# Shaping a nanobody against a CoA-binding domain

A phenylalanine sits on one helix of the target site, amid small and nonpolar side chains bordered by a loop carrying an aspartate. The target is a CoA-binding domain-containing protein from Pseudomonadota, and the binder a 113-residue nanobody, numbered sequentially rather than by an antibody scheme.

Target sequence: MTDQTSNKDLTAILTTNRRIALVGASAKPDRPSYGVMKFLLNHGYEVIPVNPTLAGTEIHGRRVVATLAEAAPFDMLDLFRRPTEVLAPVREAIQLGAKTIWMQLGVINEDAAHEAENAGLTVIMNRCPAIEIPRLHISGPTP

Starting nanobody: QVQLQESGGGLVQAGGSLRLSCAASGNISSNDLMGWYRQAPGKEREFVAAITGDGLTAYADSVKGRFTISRDNAKNTVYLQMNSLKPEDTAVYYCASNYYIYWGQGTQVTVSS

The predicted pose of the binder on its target:
């Protein structure tokens, strides 16, 4: 099952969601979350990296927090986790009042998507902002 | 550190074809997002195409159907096959890697009418 989000909807999400909690953050340059975090920062997003193991360290100059609650409030949950591991952080983001769940490339979980959608959140699956932002000519978030 | 070297640019008549190459060296991950941007004189740099390590591709609307991006992971090289070239495709073409953190120096493509 693939994500059918229109170009118009993707543009709206990426221009209105400014504060991003990035789960699965990594300090290793060869990990996708490392590159995507830098990309988002370069495009004016406020990115809070979340990783219990790296808490208190920095990634791209941003202090890593141990829990998603420490990143709150945020607009978007950006998930770099295995599909079997996304349900818990999705439920937490719902409780913390997030607007959007963004599951990265290779990350698809229909059950988590259903729960988020039923709670009124927007869900993106199996997409990457580093592809969509340039493709859609987005400068970054609006104030 | 990653170094990118573009090649294959040149002068071609409208309707013609060129194939650009971008060889990457240094600390390259097979999971990198790589791609091509271009900049025409007096214009902003614009997205052309991107490819993931596992071969998923994306294209700007202006080149879709005419340009094909591909990669050879064994050689750390990304290619842009440009067919049915138009004068509007005239630009310096830049290769980018690691989610656009690293950029090459560019290669000129000029399409004459």
């Amino acid at each position: 099952m693939t994500d059918q989000t229109s170009n118009k909807d993707l543009t709206a999400i990426l221009t209105t969601n400014r504060r991003i909690a990035l789960v699965g953050a990594s300090a290793k340059p060869d990990r996708p979350s490392y590159g995507v975090m830098k990309f988002l920062l370069n495009h004016g997003y406020e990115v809070i990296p979340v990783n219990p193991t790296l808490a208190g360290t920095e990634i791209h100059g941003r202090r890593v927090v141990a829990t998603l609650a420490e990143a709150a409030p945020f607009d978007m949950l950006d998930l770099f986790r295995r599909p079997t591991e996304v349900l818990a952080p999705v439920r937490e983001a719902i409780q913390l009042g997030a607007k959007t769940i963004w599951m990265q490339l290779g990350v698809i979980n229909e059950d988590a998507a259903h729960e988020a959608e039923n709670a009124g959140l927007t869900v993106i699956m199996n997409r990457c902002p580093a592809i969509e932002i340039p493709r859609l000519h987005i400068s970054g978030p609006t104030p | 550190q990653v170094q990118l070297q573009e090649s294959g640019g040149g002068l071609v008549q409208a309707g013609g074809s060129l194939r650009l190459s971008c060889a990457a060296s240094g600390n390259i991950s097979s999971n990198d997002l790589m791609g091509w941007y271009r900049q025409a004189p007096g214009k902003e740099r614009e997205f052309v195409a991107a490819i993931t390590g596992d071969g998923l591709t994306a294209y700007a609307d202006s080149v879709k159907g005419r340009f094909t991006i591909s990669r050879d992971n064994a050689k750390n090289t990304v290619y842009l096959q440009m067919n049915s070239l138009k004068p509007e495709d005239t630009a310096v073409y830049y290769c980018a890697s690691n989610y656009y953190i690293y950029w090459g120096q560019g290669t000129q493509v000029t399409v004459s009418s």

All structures and binding effects described here were computed, not measured.

At the start, the binder's CDR3 residues Y99, Y100 and I101 lay against the target's helices. In CDR1, S29 met target D30, and L33 met target A130 and I131, while framework F47 rested on target P134 and R135. Each design made one or two swaps in the running best, initially this nanobody.

## Y100I

Y100I lowered predicted affinity sharply and was dropped. The tyrosine had packed against target F39 and A130 and hydrogen-bonded to the A130 backbone. Isoleucine offers neither a ring nor a side-chain donor, which may explain why no reliable binding pose emerged.

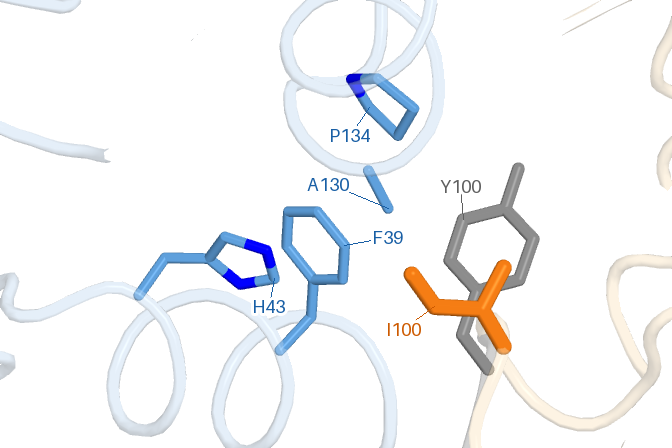
Y100I near target F39, H43, A130 and P134, with the old side chain gray, the new one orange and target residues blue. Throughout, dashed lines are the polar contacts of just the one model drawn; only those that persist from model to model count as bonds in the text.

## L56I and I101L

With L56I and I101L, predicted affinity was much higher, and this design became the running best. Position 56 in CDR2 only grazed target L105 with either residue. Position 101 kept target K38 and traded G35 for Y34. Leucine branches farther from the backbone and may reach that ring more easily, though neither swap was tested alone.

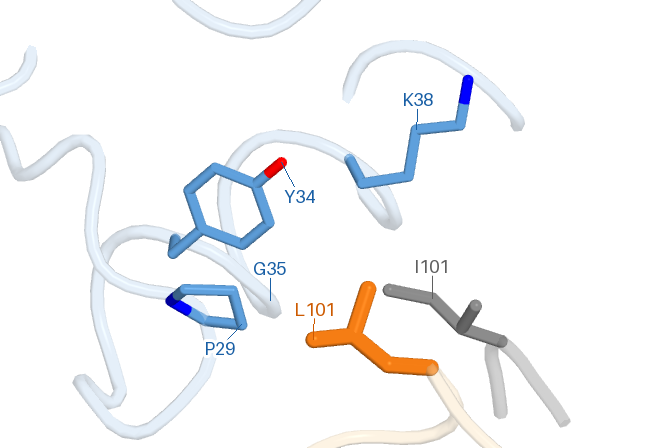
I101L beside target Y34, G35 and K38.

## N98V and Y99N

Pairing N98V with Y99N gave far lower predicted affinity, and both were discarded. N98 had only brushed target P29, D30 and G35, whereas Y99 had covered target P32, G35, V36 and C128. No dependable pose remained, plausibly because a small amide cannot cover that nonpolar patch, though valine may share the blame.

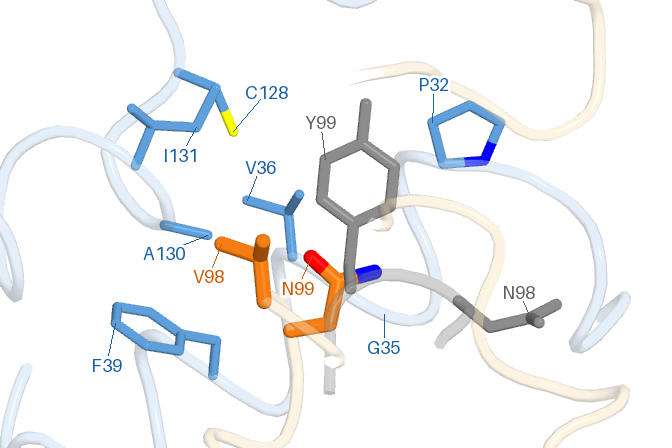
Y99N and N98V near target P32, G35, V36 and C128.

## D32N

D32N raised predicted affinity and joined the running best. Neither residue made lasting contact with the target at this CDR1 position. Removing a negative charge near target D30 may have eased repulsion, but the contacts do not show it.

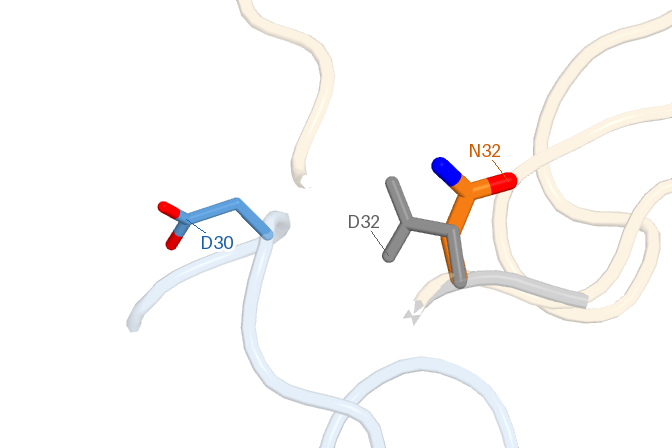
D32N and target D30.

## N98F and Y102N

Predicted affinity fell with N98F and Y102N, so neither was kept. F98 reached target A130, while N102 lost the tyrosine's faint touch on target P29. The pose shifted: binder S29 and N31 engaged target D30, but F47, Y99 and Y100 lost target P134, C128 and F39, respectively. The new contacts apparently did not repay those losses.

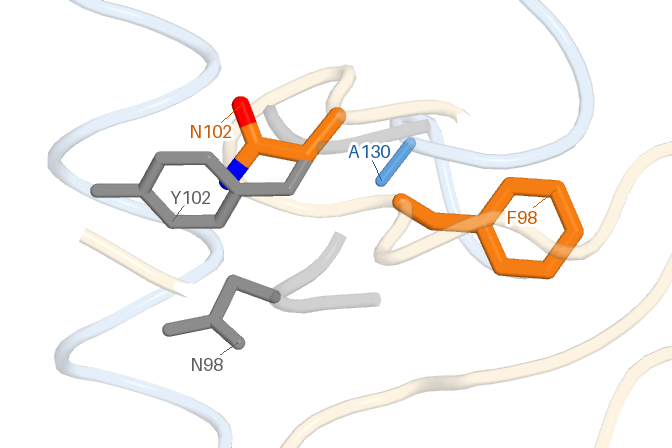
N98F and Y102N with target A130, the old binder laid onto the new pose.

## Y100F

Y100F was set aside with lower predicted affinity. Phenylalanine still packed on target F39, but lost the packing on target A130 and P134 and the bond to the A130 backbone. Binder S29 gained a hydrogen bond to the target D30 backbone, and Y99 reached target A130. Since only a hydroxyl was removed, a ring alone seems insufficient here.

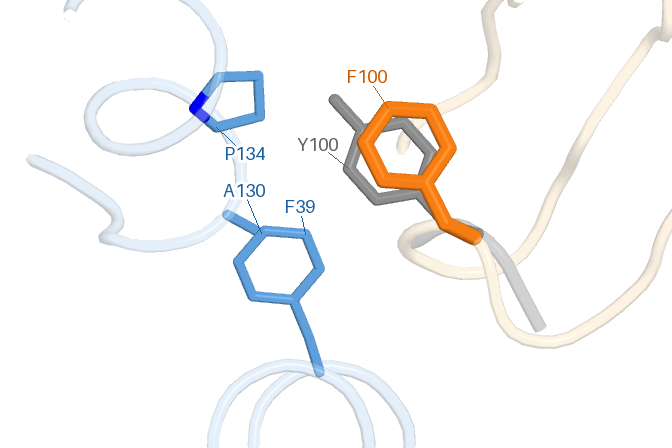
Y100F among target F39, A130 and P134.

## N98K and L101S

The design with N98K and L101S had much lower predicted affinity and was abandoned. It yielded no trustworthy pose. Serine is probably too short to replace leucine against target Y34 and K38, and lysine brought a long, charged chain to a position that had hardly touched the target. Either could be responsible.

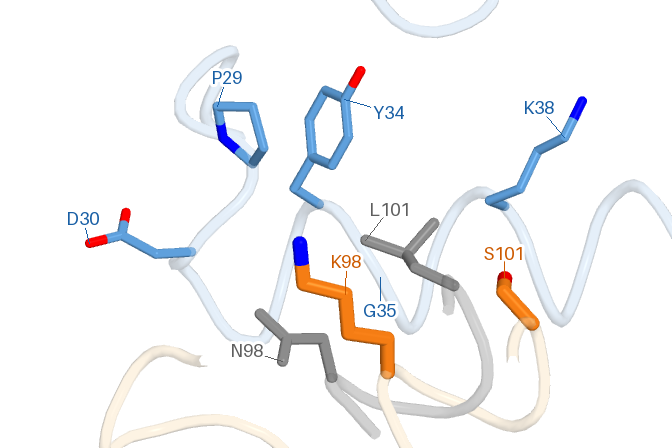
L101S and N98K near target P29, D30, Y34 and K38.

## L33V and N98G

A steep drop in predicted affinity followed L33V and N98G, leaving the running best unchanged. L33 had leaned on target A130 and I131, which the shorter valine might not reach, and glycine may have loosened CDR3. Without a credible pose, both explanations remain guesses.

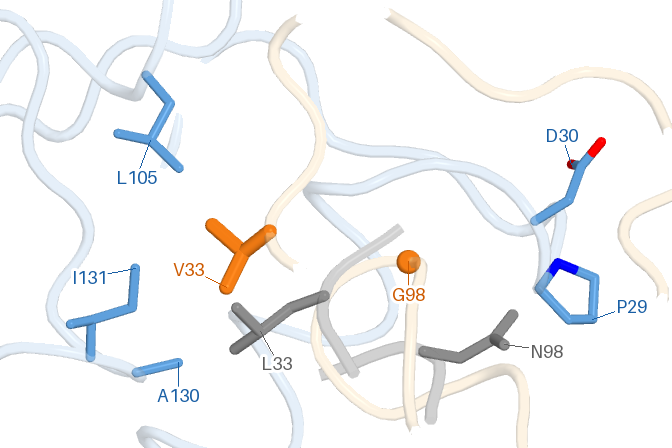
L33V and N98G near target P29, D30, A130 and I131.

## N27K and S29T

N27K with S29T left predicted affinity about level and was not adopted. In CDR1, K27 lost a light touch on target D30 despite its opposite charge. T29 packed more closely on that aspartate, and binder N31 gained target P32. These small changes may have cancelled.

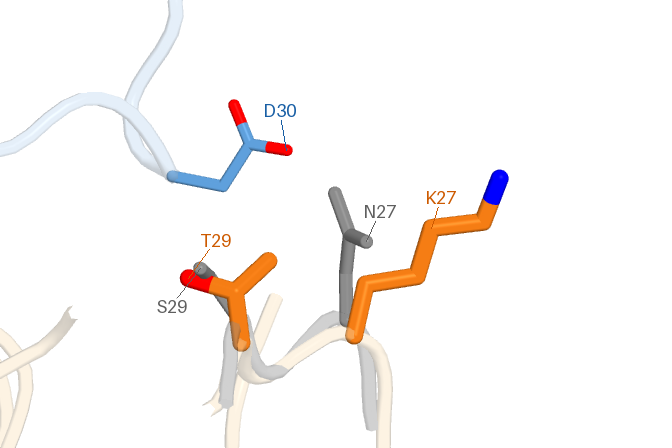
S29T and N27K beside target D30.

## Y99F and Y100W

Together, Y99F and Y100W gave higher predicted affinity and formed the new running best. F99 kept the tyrosine's four partners and added target L105 and A130, suggesting that a ring without a hydroxyl suits this nonpolar patch. W100 gave up target P134 but retained F39, A130 and the backbone hydrogen bond, presumably through its indole NH. Binder S29 also bonded to the target D30 backbone. The credit belongs to the pair.

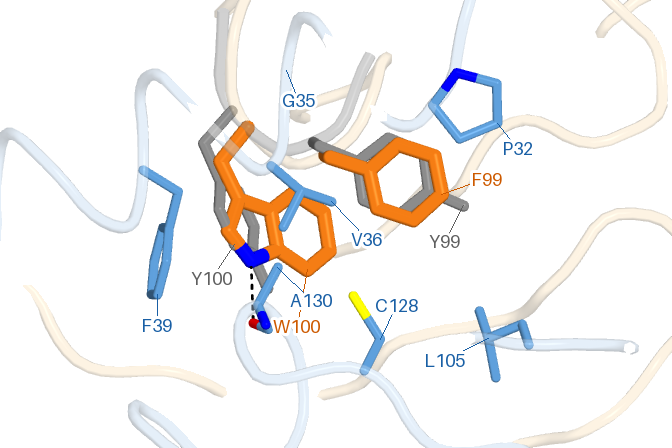
Y99F and Y100W against target P32, V36, F39, L105, C128 and A130.

## Y102F

Y102F made little difference to predicted affinity, and the tyrosine stayed. Both rings merely skimmed target P29 at the end of CDR3, so the hydroxyl appears to contribute little.

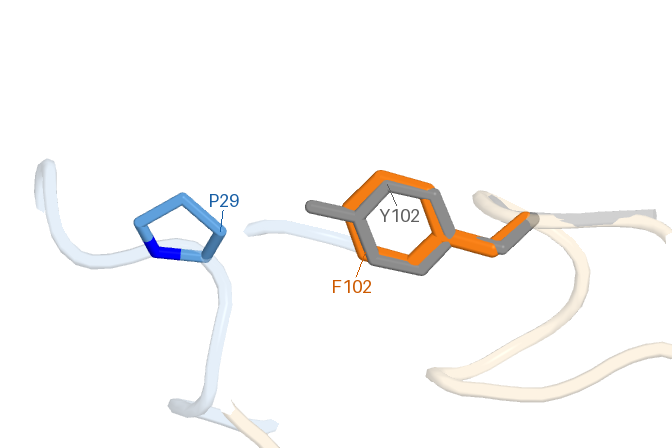
Y102F beside target P29.

## N32D

After the reversal N32D, predicted affinity was essentially unchanged, and asparagine was retained. D32 grazed target D30, while binder S29 lost its bond to that residue's backbone. The earlier advantage of asparagine did not recur, so it may depend on the surrounding sequence.

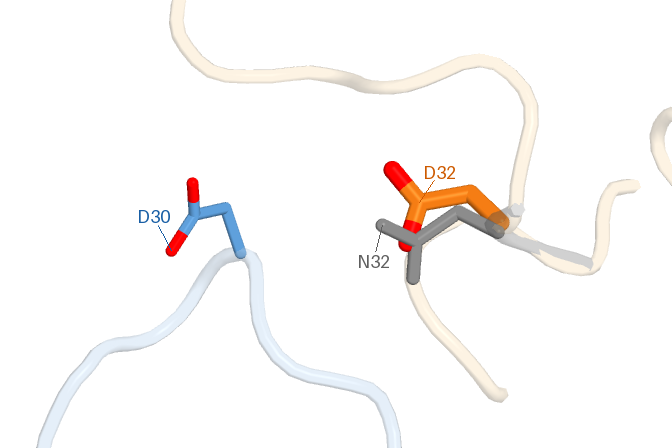
N32D and target D30.

## N27H and F99I

N27H and F99I cut predicted affinity heavily and were rejected. H27 lost the asparagine's packing on target D30, and I99 held only target G35 and V36 of the ring's six partners. Binder W100 also lost its packing on target A130, L101 lost target Y34, and S29 lost its hydrogen bond. A broad ring at 99 may brace its neighbours, although the histidine's share is unknown.

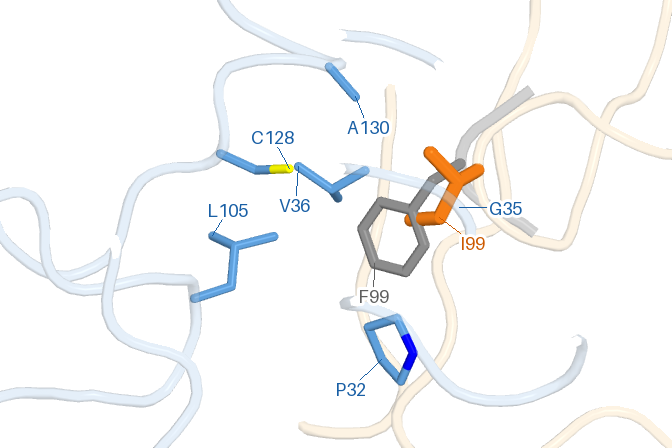
F99I among target P32, G35, V36, L105, C128 and A130.

## L101F

Predicted affinity was lower with L101F, so leucine remained. The ring kept target K38 but lost Y34. Although binder I56 now packed on target L105, F99 lost target L105 and C128, and S29 lost its hydrogen bond. The bulkier side chain may have nudged CDR3 out of place.

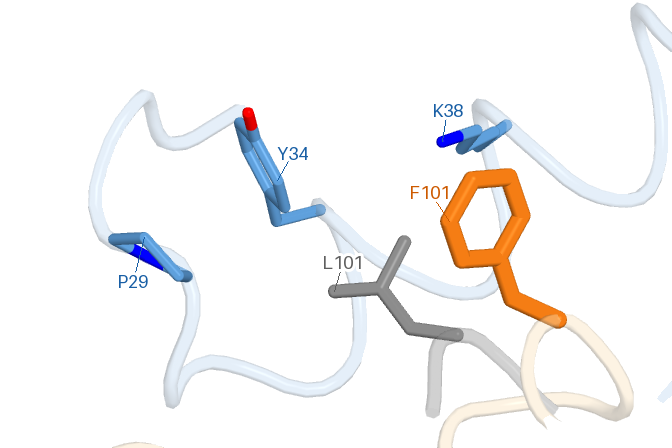
L101F near target P29, Y34 and K38.

## N27Q and T52I

N27Q plus T52I produced similar predicted affinity and was not carried forward. In CDR2, I52 packed on target L105 and I131, nonpolar residues that threonine had only brushed, and binder N32 gained target P32. However, Q27 lost target D30 and S29 lost its bond there, perhaps offsetting the gains.

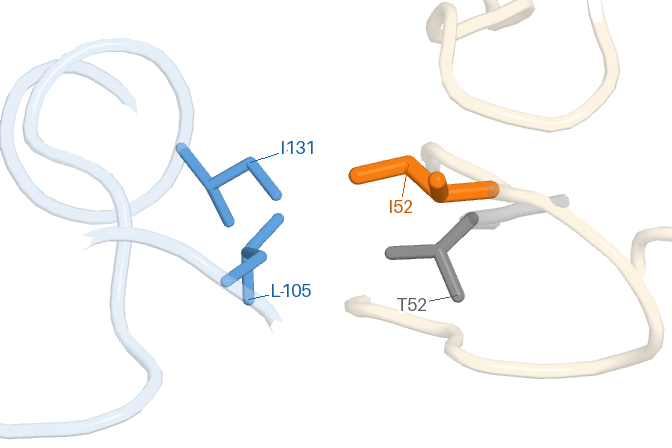
T52I beside target L105 and I131.

## N32H and Y59R

With N32H and Y59R, predicted affinity was far lower, and both were discarded. H32 gained a hydrogen bond to the target D30 backbone as S29 lost its own, and F99 lost target L105. R59 in CDR2, like the tyrosine, scarcely met target R135. Like charges may have repelled there, but the contacts do not account for so large a fall.

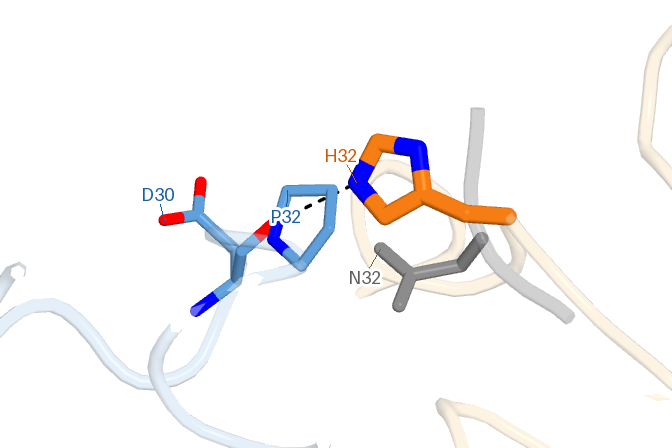
N32H near target D30 and P32.

## N32G and W100Y

N32G and W100Y lowered predicted affinity, and the running best stood. Position 32 still had no stable contact. Y100 kept tryptophan's contacts and regained target P134, and binder L33 gained target A130, but framework Y37 lost target P134 and F99 lost target L105. Either the smaller ring or glycine's flexibility could have cost affinity.

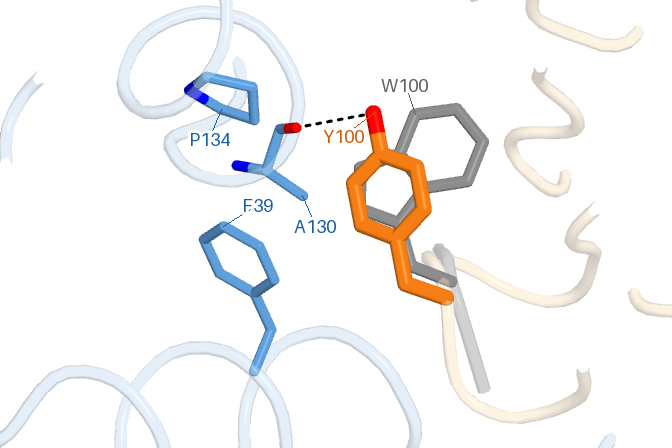
W100Y among target F39, A130 and P134.

## The resulting nanobody

The best design carried D32N, L56I, Y99F, Y100W and I101L. Its predicted affinity was far higher than the start's, and its interface was modelled with confidence.

Final sequence: QVQLQESGGGLVQAGGSLRLSCAASGNISSNNLMGWYRQAPGKEREFVAAITGDGITAYADSVKGRFTISRDNAKNTVYLQMNSLKPEDTAVYYCASNFWLYWGQGTQVTVSS

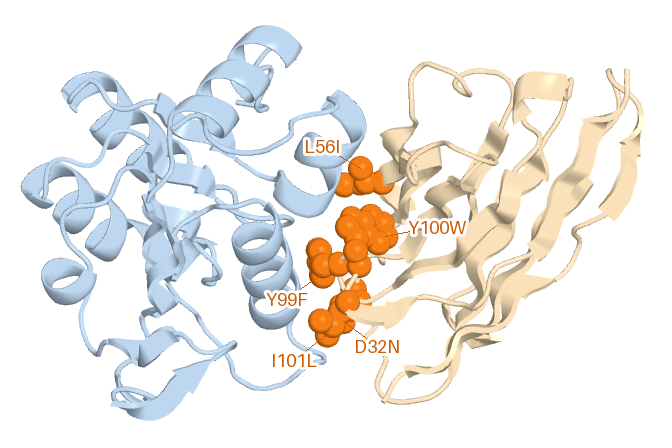
The final complex, with the target pale blue, the binder pale orange and side chains that differ from the start as orange spheres.

## What this target wants

The predictions favor an interface carried by three consecutive CDR3 residues. Binder position 99 suits a broad nonpolar ring over target P32, G35, V36, L105, C128 and A130. Position 100 suits an aromatic donor, tryptophan or tyrosine, that packs on target F39 and bonds to the A130 backbone. Position 101 suits leucine, against target Y34 and K38.

Around this core, the modelled binder placed L33 on target I131, Y37 and F47 on target P134, and N27 and S29 at target D30. N98 bonded to the target P29 backbone, and every design replacing it had lower predicted affinity, though each carried a second swap.

The predictions argue against losing the ring at 99, the donor at 100 or the leucine at 101. They also caution against chasing contacts at the edge, which brought no predicted gain when the core lost some of its own.